# Redesigning a minibinder for a Paenibacillus DUF960 domain-containing protein

Target sequence: MSSSFGSKRYVSRGVNKIVSPELQLTLRALVDEQVRNGLEMDYLQIFDLSIGEVHGRKVQKVMHRQEQPVRCKETILPSVRKPVNMTVWVIDSGDYVTMLLPSEY

Starting binder: QKDLIEFPLDAKEVFLALFPKDDKIAKSASKIFDMAKKAKSKKEAKKVIKKLKKLAKKAEKIKDEDLKFKIALVINLIESQLESKGFNVKELQ

Structure prediction before any mutation:
């Protein structure tokens, strides 16, 4: 029996065209971290991606949140070469896990 | 119907995206990932974890923060592969 978000993983073509493989791996790692820490996971994990600035340099800000239970954690990624502004979802459907755009749901 | 791609579709493609072509770390990570995919026993999973610990120790000596981060992502990916197969990575360390 797989743990939360442990089933076969997919990414939409929409996400794959826009979000770099490095950022995709980072988002998945953030989900995996919470699962491994034993936190209660909503089936819908929300990533609000925004471009920020630290000391004059662009950085990727990642707001990782879920609704039930309410949880929100910001991570700042200074080394991402092509930061983006967009929302990405990671959904655990039981038999599979999908990373996709909200518009693709 | 959604257009979905299996993630990761090809371990070599993922590692090429993170690391330069012909990178030694990418080659090592690819081999460890293959071992994780094939692991069927607790003993085989422990062997994978041992190799991950060696990779993590090498990463501690690296000054390039970007490279250290990419290695951490690869380690997480491989640990997740073992966990998807039912191994308790934390317990086997």
């Amino acid at each position: 029996m797989s743990s939360s978000f442990g089933s076969k993983r997919y990414v939409s073509r929409g996400v794959n065209k826009i979000v770099s493989p490095e950022l995709q791996l980072t988002l998945r790692a953030l989900v995996d971290e919470q699962v491994r820490n034993g936190l209660e996971m909503d089936y819908l994990q929300i990533f609000d991606l925004s471009i920020g600035e630290v000391h004059g340099r662009k950085v990727q800000k990642v707001m990782h949140r879920q609704e039930q239970p309410v949880r929100c954690k910001e991570t700042i990624l200074p080394s991402v070469r092509k930061p983006v502004n967009m929302t990405v979802w990671v959904i655990d459907s039981g038999d599979y896990v999908t990373m996709l755009l909200p518009s693709e749901y | 119907q959604k257009d979905l791609i299996e993630f990761p579709l090809d371990a070599k493609e993922v590692f090429l995206a993170l690391f330069p072509k012909d990178d030694k770390i990418a080659k090592s990570a690819s081999k460890i990932f293959d071992m994780a995919k094939k692991a069927k026993s607790k003993k085989e999973a422990k062997k994978v974890i041992k190799k991950l610990k060696k990779l993590a120790k090498k990463a501690e000596k690296i000054k390039d923060e970007d490279l250290k981060f990419k290695i951490a992502l690869v380690i997480n990916l491989i640990e997740s592969q073992l966990e998807s197969k039912g191994f308790n990575v934390k317990e086997l360390q």

Every structure and outcome here comes from computational prediction, with no affinities measured.

## Round 1: E6P/F69L

If E6P/F69L is introduced, predicted binding weakens sharply. The binder's Glu6 rests on target Tyr10, and its Phe69 on target Thr26 and Leu77. The variant has no reliable pose. Proline may distort the binder's first strand, while leucine offers less surface than phenylalanine.

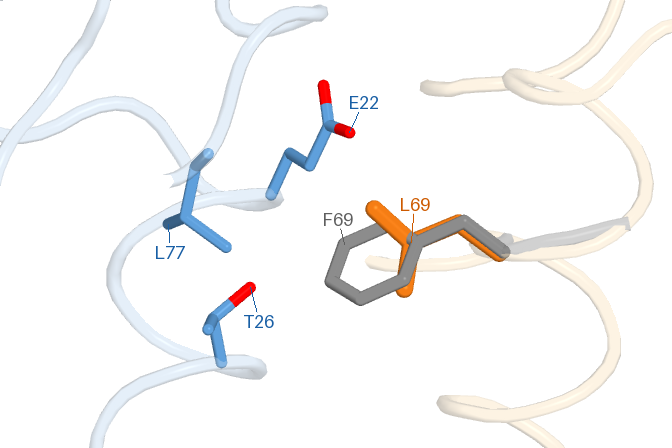
F69L laid onto the parent's pose near target Glu22, Thr26 and Leu77, with the old side chain gray, the new one orange and target residues blue. Only one of the repeated predictions is pictured each time, with dashes for its possible hydrogen bonds; a bond that most other predictions lack is treated as absent in the text.

## Round 2: I5L/L73A

Here I5L/L73A greatly lowers predicted binding. The binder's Ile5 forms a backbone hydrogen bond with target Val11 and lies against Arg13 and Asn16, while binder Leu73 meets target Thr26. No dependable complex emerges. Leucine favors strands less than isoleucine does, and alanine may leave a gap.

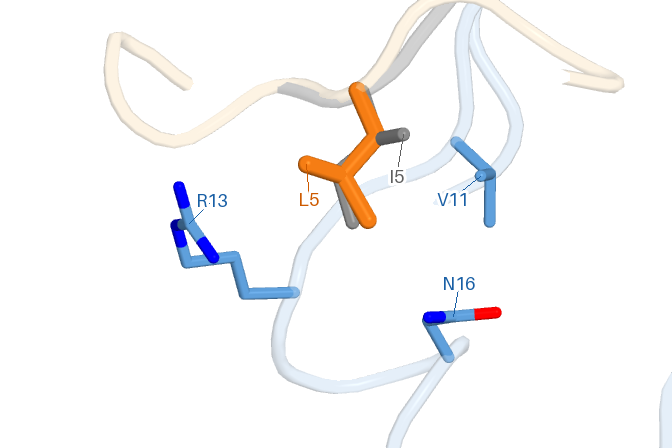
I5L beside target Val11, Arg13 and Asn16.

## Round 3: L4Y/L18F

The L4Y/L18F form is predicted to perform far worse than the parent sequence. Binder Leu4 sits against target Tyr10, Ser12 and Thr98, and binder Leu18 against target Glu22. Either aromatic ring could be too bulky, but the new pose is too uncertain to tell.

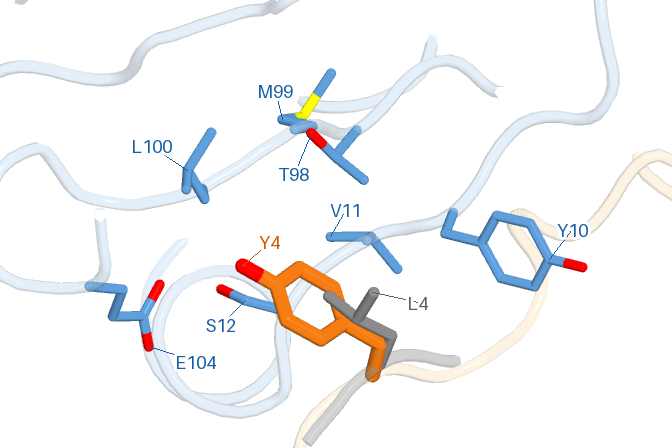
L4Y with target residues including Tyr10, Ser12 and Thr98.

## Round 4: L18M/N76K

L18M/N76K is likely detrimental to binding. Binder Leu18 contacts target Glu22, while binder Asn76, on the fourth helix, touches target Ala29 and hydrogen-bonds to Asp32. Lysine might seem a natural partner for that aspartate, yet the variant finds no convincing pose, leaving the loss unexplained.

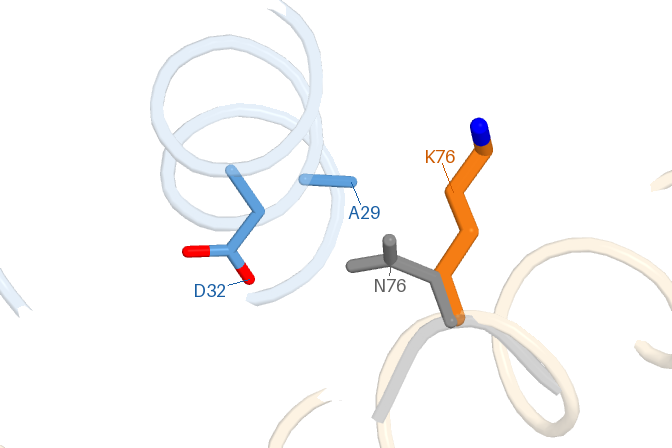
N76K laid onto the parent's pose near target Ala29 and Asp32.

## Round 5: I5F/L73I

With I5F/L73I, binding is expected to weaken. Both binder positions stay hydrophobic but change shape: a ring replaces the isoleucine beside target Arg13 and Asn16, and the side chain facing target Thr26 now branches nearer the backbone. The pose is unreliable, though the result hints that hydrophobicity alone is insufficient.

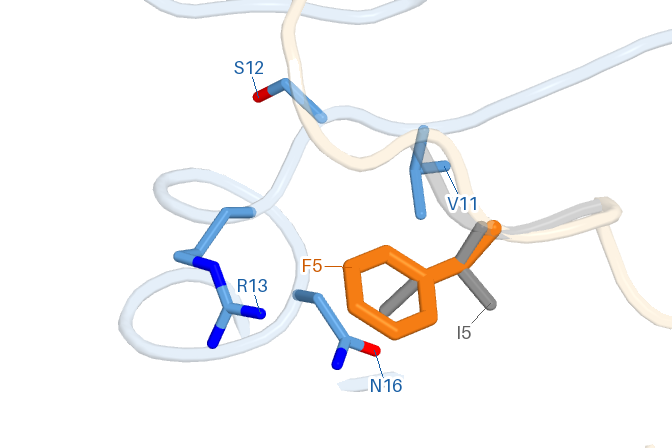
I5F beside target Val11, Ser12, Arg13 and Asn16.

## Round 6: D3F/F7Y

Here D3F/F7Y lowers computed binding. Binder Asp3 contacts target Arg13, including through a backbone hydrogen bond. Binder Phe7 pairs its backbone with target Arg9 and nestles among Tyr10, Val11, Gln24 and Leu25. The variant's placement is uncertain, but losing a negative charge near arginine or burying a hydroxyl could each be costly.

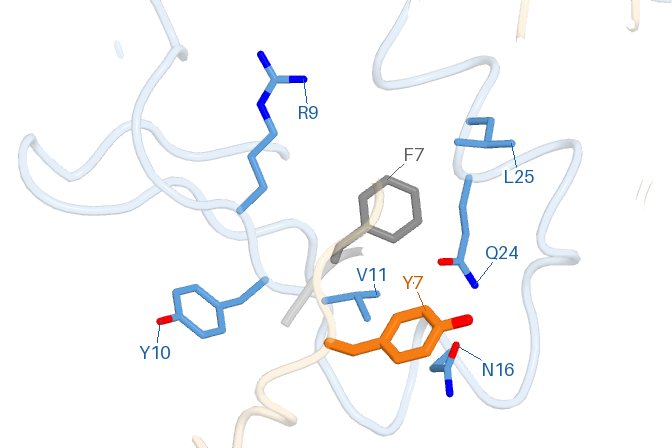
F7Y among target Arg9, Tyr10, Val11, Asn16, Gln24 and Leu25.

## Round 7: L73F/N76W

Against the target, L73F/N76W is modelled as much worse than the parent sequence. Large rings replace the binder residues facing target Thr26, Ala29 and Asp32, and no trustworthy pose results. They may crowd the space between the two helices.

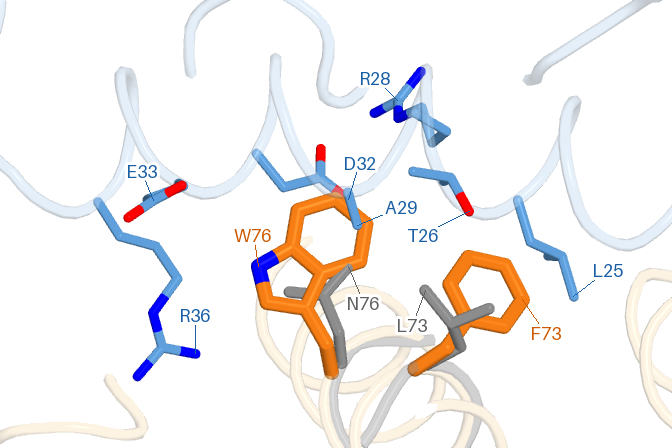
N76W and L73F laid onto the parent's pose near target Leu25, Thr26, Ala29 and Asp32.

## Round 8: N76M/E79K

N76M/E79K is likely beneficial for binding, and the variant becomes the parent sequence. Binder Met76 gives up asparagine's hydrogen bond to target Asp32 and lies across Ala29 and Glu33. Binder Lys79 rests against target Arg36, where glutamate had formed a salt bridge.

Elsewhere, binder Glu6 gains a salt bridge to target Lys8, and binder Ala11 and Val14 reach target Leu25 and Pro21, respectively. Methionine's flexible, uncharged chain may suit the small Ala29, but neither change can be credited alone.

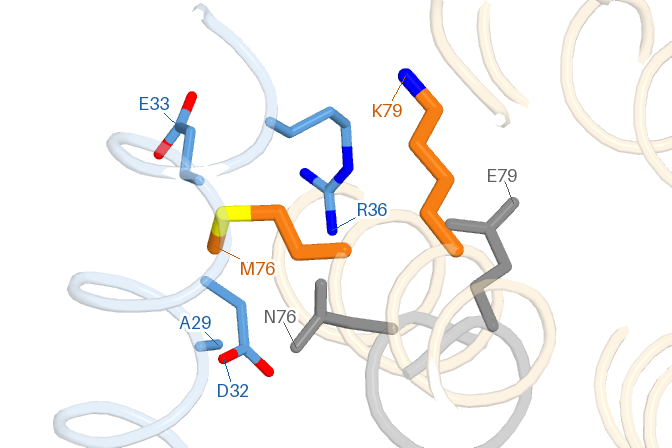
N76M and E79K beside target Ala29, Asp32, Glu33 and Arg36.

## Round 9: L77V/S80T

If L77V/S80T is introduced, predicted binding improves greatly, and these changes are carried forward too. Binder Val77 keeps leucine's contact with target Leu25, and binder Thr80 keeps serine's hydrogen bonds to target Asp32 and Arg36.

Binder Leu73 moves from target Thr26 to Leu25, binder Ile5 regains contact with target Arg13, and binder Phe69 loses touch with target Pro78. The helix may be seating more snugly, though these modest shifts do not fully explain so large a gain.

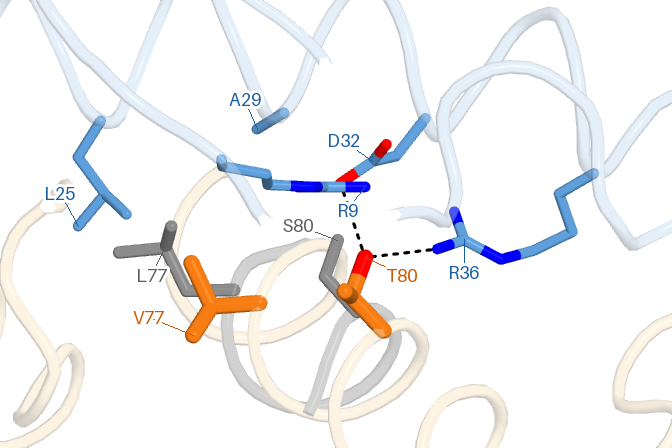
S80T and L77V with target Arg9, Leu25, Ala29, Asp32 and Arg36.

## Round 10: E6Y/L18M

Here E6Y/L18M reduces predicted binding. Binder Tyr6 still meets target Tyr10 and adds Thr98, but forfeits glutamate's salt bridge to Lys8. Binder Met18 touches target Glu22 as leucine did, while binder Phe7 slips off target Leu25. The added aromatic contact apparently fails to offset these losses.

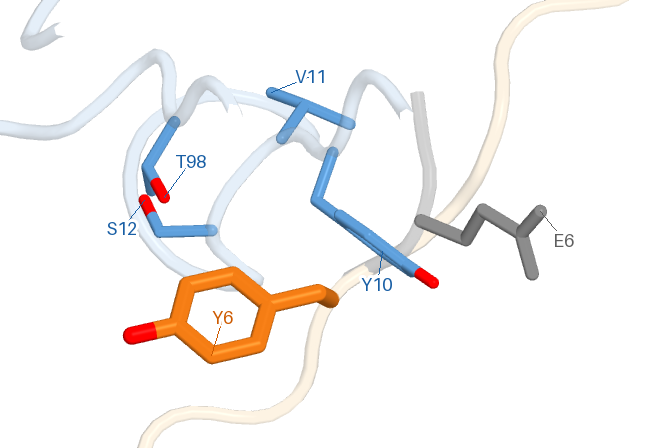
E6Y near target Tyr10, Val11, Ser12 and Thr98, with the old binder laid onto the new pose.

## Round 11: K2P/D3K

The K2P/D3K form is predicted to perform worse than the parent sequence. Binder Pro2 reaches target Glu104, where lysine had no lasting contact, and binder Thr80 settles against target Asp32. Binder Lys3 retains the backbone bond to target Arg13, but binder Ile5 loses contact with that arginine. Repulsion from the new positive charge may contribute.

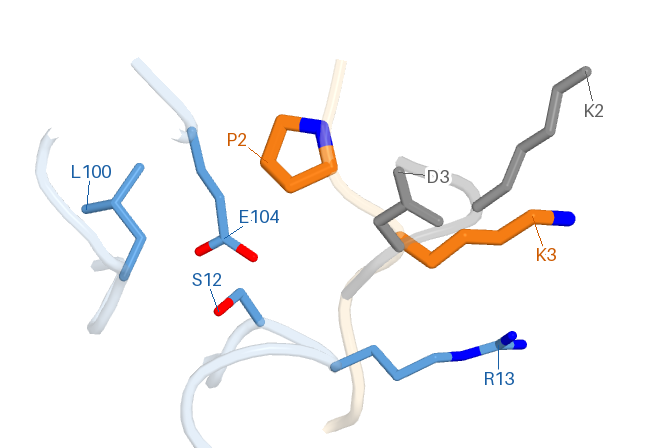
D3K and K2P near target Ser12, Arg13, Leu100 and Glu104.

## Round 12: K2P/I5S

K2P/I5S is likely very detrimental to binding. Binder Pro2 again touches target Glu104. Binder Ser5 keeps the backbone bond to target Val11 and hydrogen-bonds to Asn16, but loses isoleucine's packing against Arg13 and Asn16. Since K2P also appeared in the milder loss of round 11, that missing packing is a plausible cause.

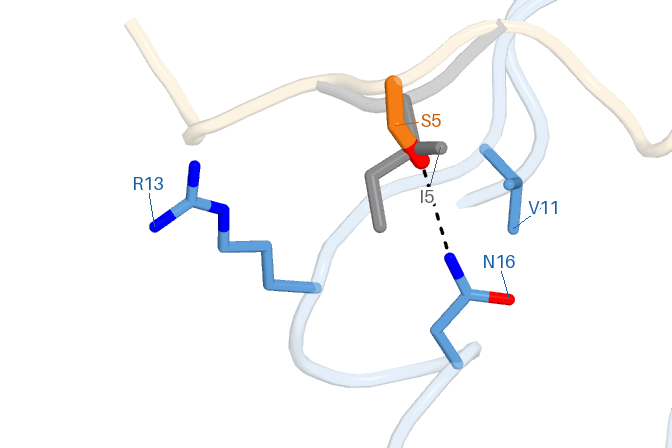
I5S beside target Val11, Arg13 and Asn16.

## Round 13: D3K/E6Y

With D3K/E6Y, binding is expected to weaken substantially. The pose shifts: binder Lys3 loses the backbone bond to target Arg13, and binder Tyr6 only grazes target Tyr10, with no salt bridge to Lys8. Binder Leu4 also leaves target Ser12, and binder Phe7 detaches from target Arg9. Removing both acids may loosen the pairing with this positively charged stretch.

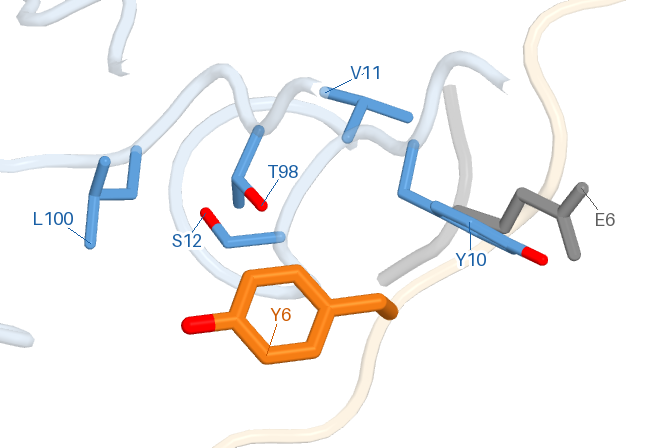
E6Y near target Tyr10, Ser12 and Thr98, with the old binder laid onto the new pose.

## Round 14: L73A/M76Q

Here L73A/M76Q sharply lowers computed binding. Binder Leu73 covers target Leu25, and binder Met76 spans target Ala29 and Glu33. Shortening one and making the other more polar probably erodes the helix's hydrophobic face, although no credible pose is available to show it.

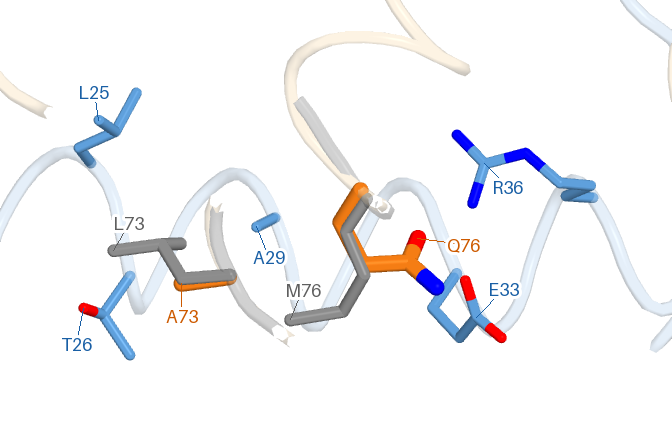
M76Q and L73A laid onto the parent's pose near target Leu25, Thr26, Ala29 and Glu33.

## Round 15: I5S/F7W

The I5S/F7W form is modelled as far worse than the parent sequence. Binder Trp7 keeps most of phenylalanine's contacts, adds target Val11 and hydrogen-bonds to Gln24. Binder Ser5 holds only its backbone bond to target Val11. As in round 12, lost isoleucine packing may be responsible, so tryptophan's own effect remains unclear.

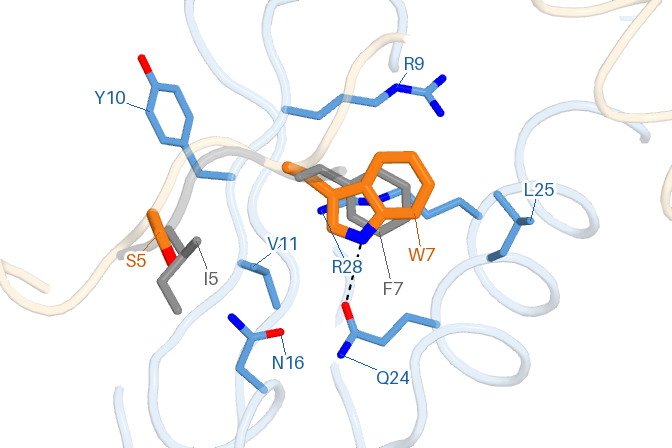
F7W and I5S among target Arg9, Tyr10, Val11, Asn16, Gln24, Leu25 and Arg28.

## Round 16: E6W/E83T

E6W/E83T is likely to be strongly detrimental to binding. It removes the salt bridges from binder Glu6 to target Lys8 and from binder Glu83 to target Arg36. The variant cannot be placed with confidence, plausibly because neither replacement can pair with those charges.

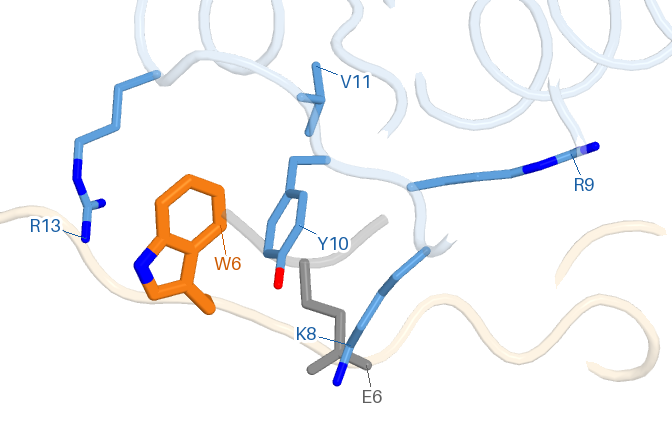
E6W laid onto the parent's pose near target Lys8, Arg9, Tyr10, Val11 and Arg13.

## What this target wants from a binder

The best design comes from round 9 and carries N76M/L77V/E79K/S80T. It is predicted to bind far better than the start, with a confidently modelled interface.

Final binder: QKDLIEFPLDAKEVFLALFPKDDKIAKSASKIFDMAKKAKSKKEAKKVIKKLKKLAKKAEKIKDEDLKFKIALVIMVIKTQLESKGFNVKELQ

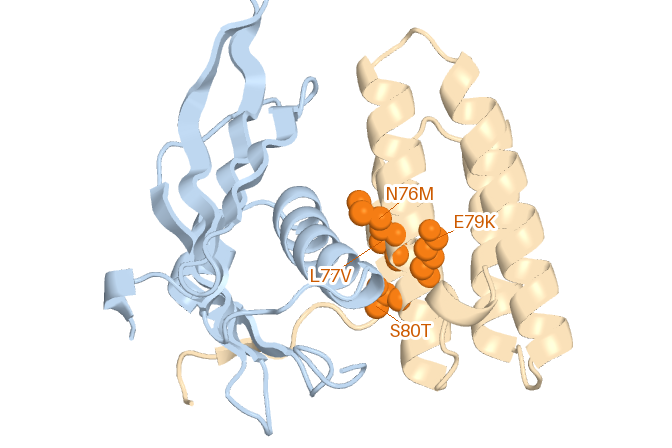
The whole final complex, with the target pale blue, the binder pale orange and side chains that differ from the start as orange spheres.

The predictions favor a binder strand and its flanking residues pairing backbone to backbone with target Arg9, Val11 and Arg13. They favor keeping binder Leu4, Ile5 and Phe7 for packing, with acidic Asp3 and Glu6 near target Arg13 and Lys8.

On the helical face, they favor moderately sized hydrophobic side chains: binder Ala11, Val14, Leu73 and Val77 around target Leu25, binder Met76 over target Ala29, and binder Leu18 and Phe69 against target Glu22 and Thr26, respectively. At the polar edge, binder Thr80 supplies a hydroxyl for target Asp32 and Arg36, and binder Glu83 a salt bridge to Arg36. The bridge from position 79 appears dispensable.

The predictions discourage removing the acids at binder positions 3 and 6, replacing Ile5, shrinking Leu73 or adding bulky rings at the interface. Because every change was tested in a pair, these single-position preferences remain inferences.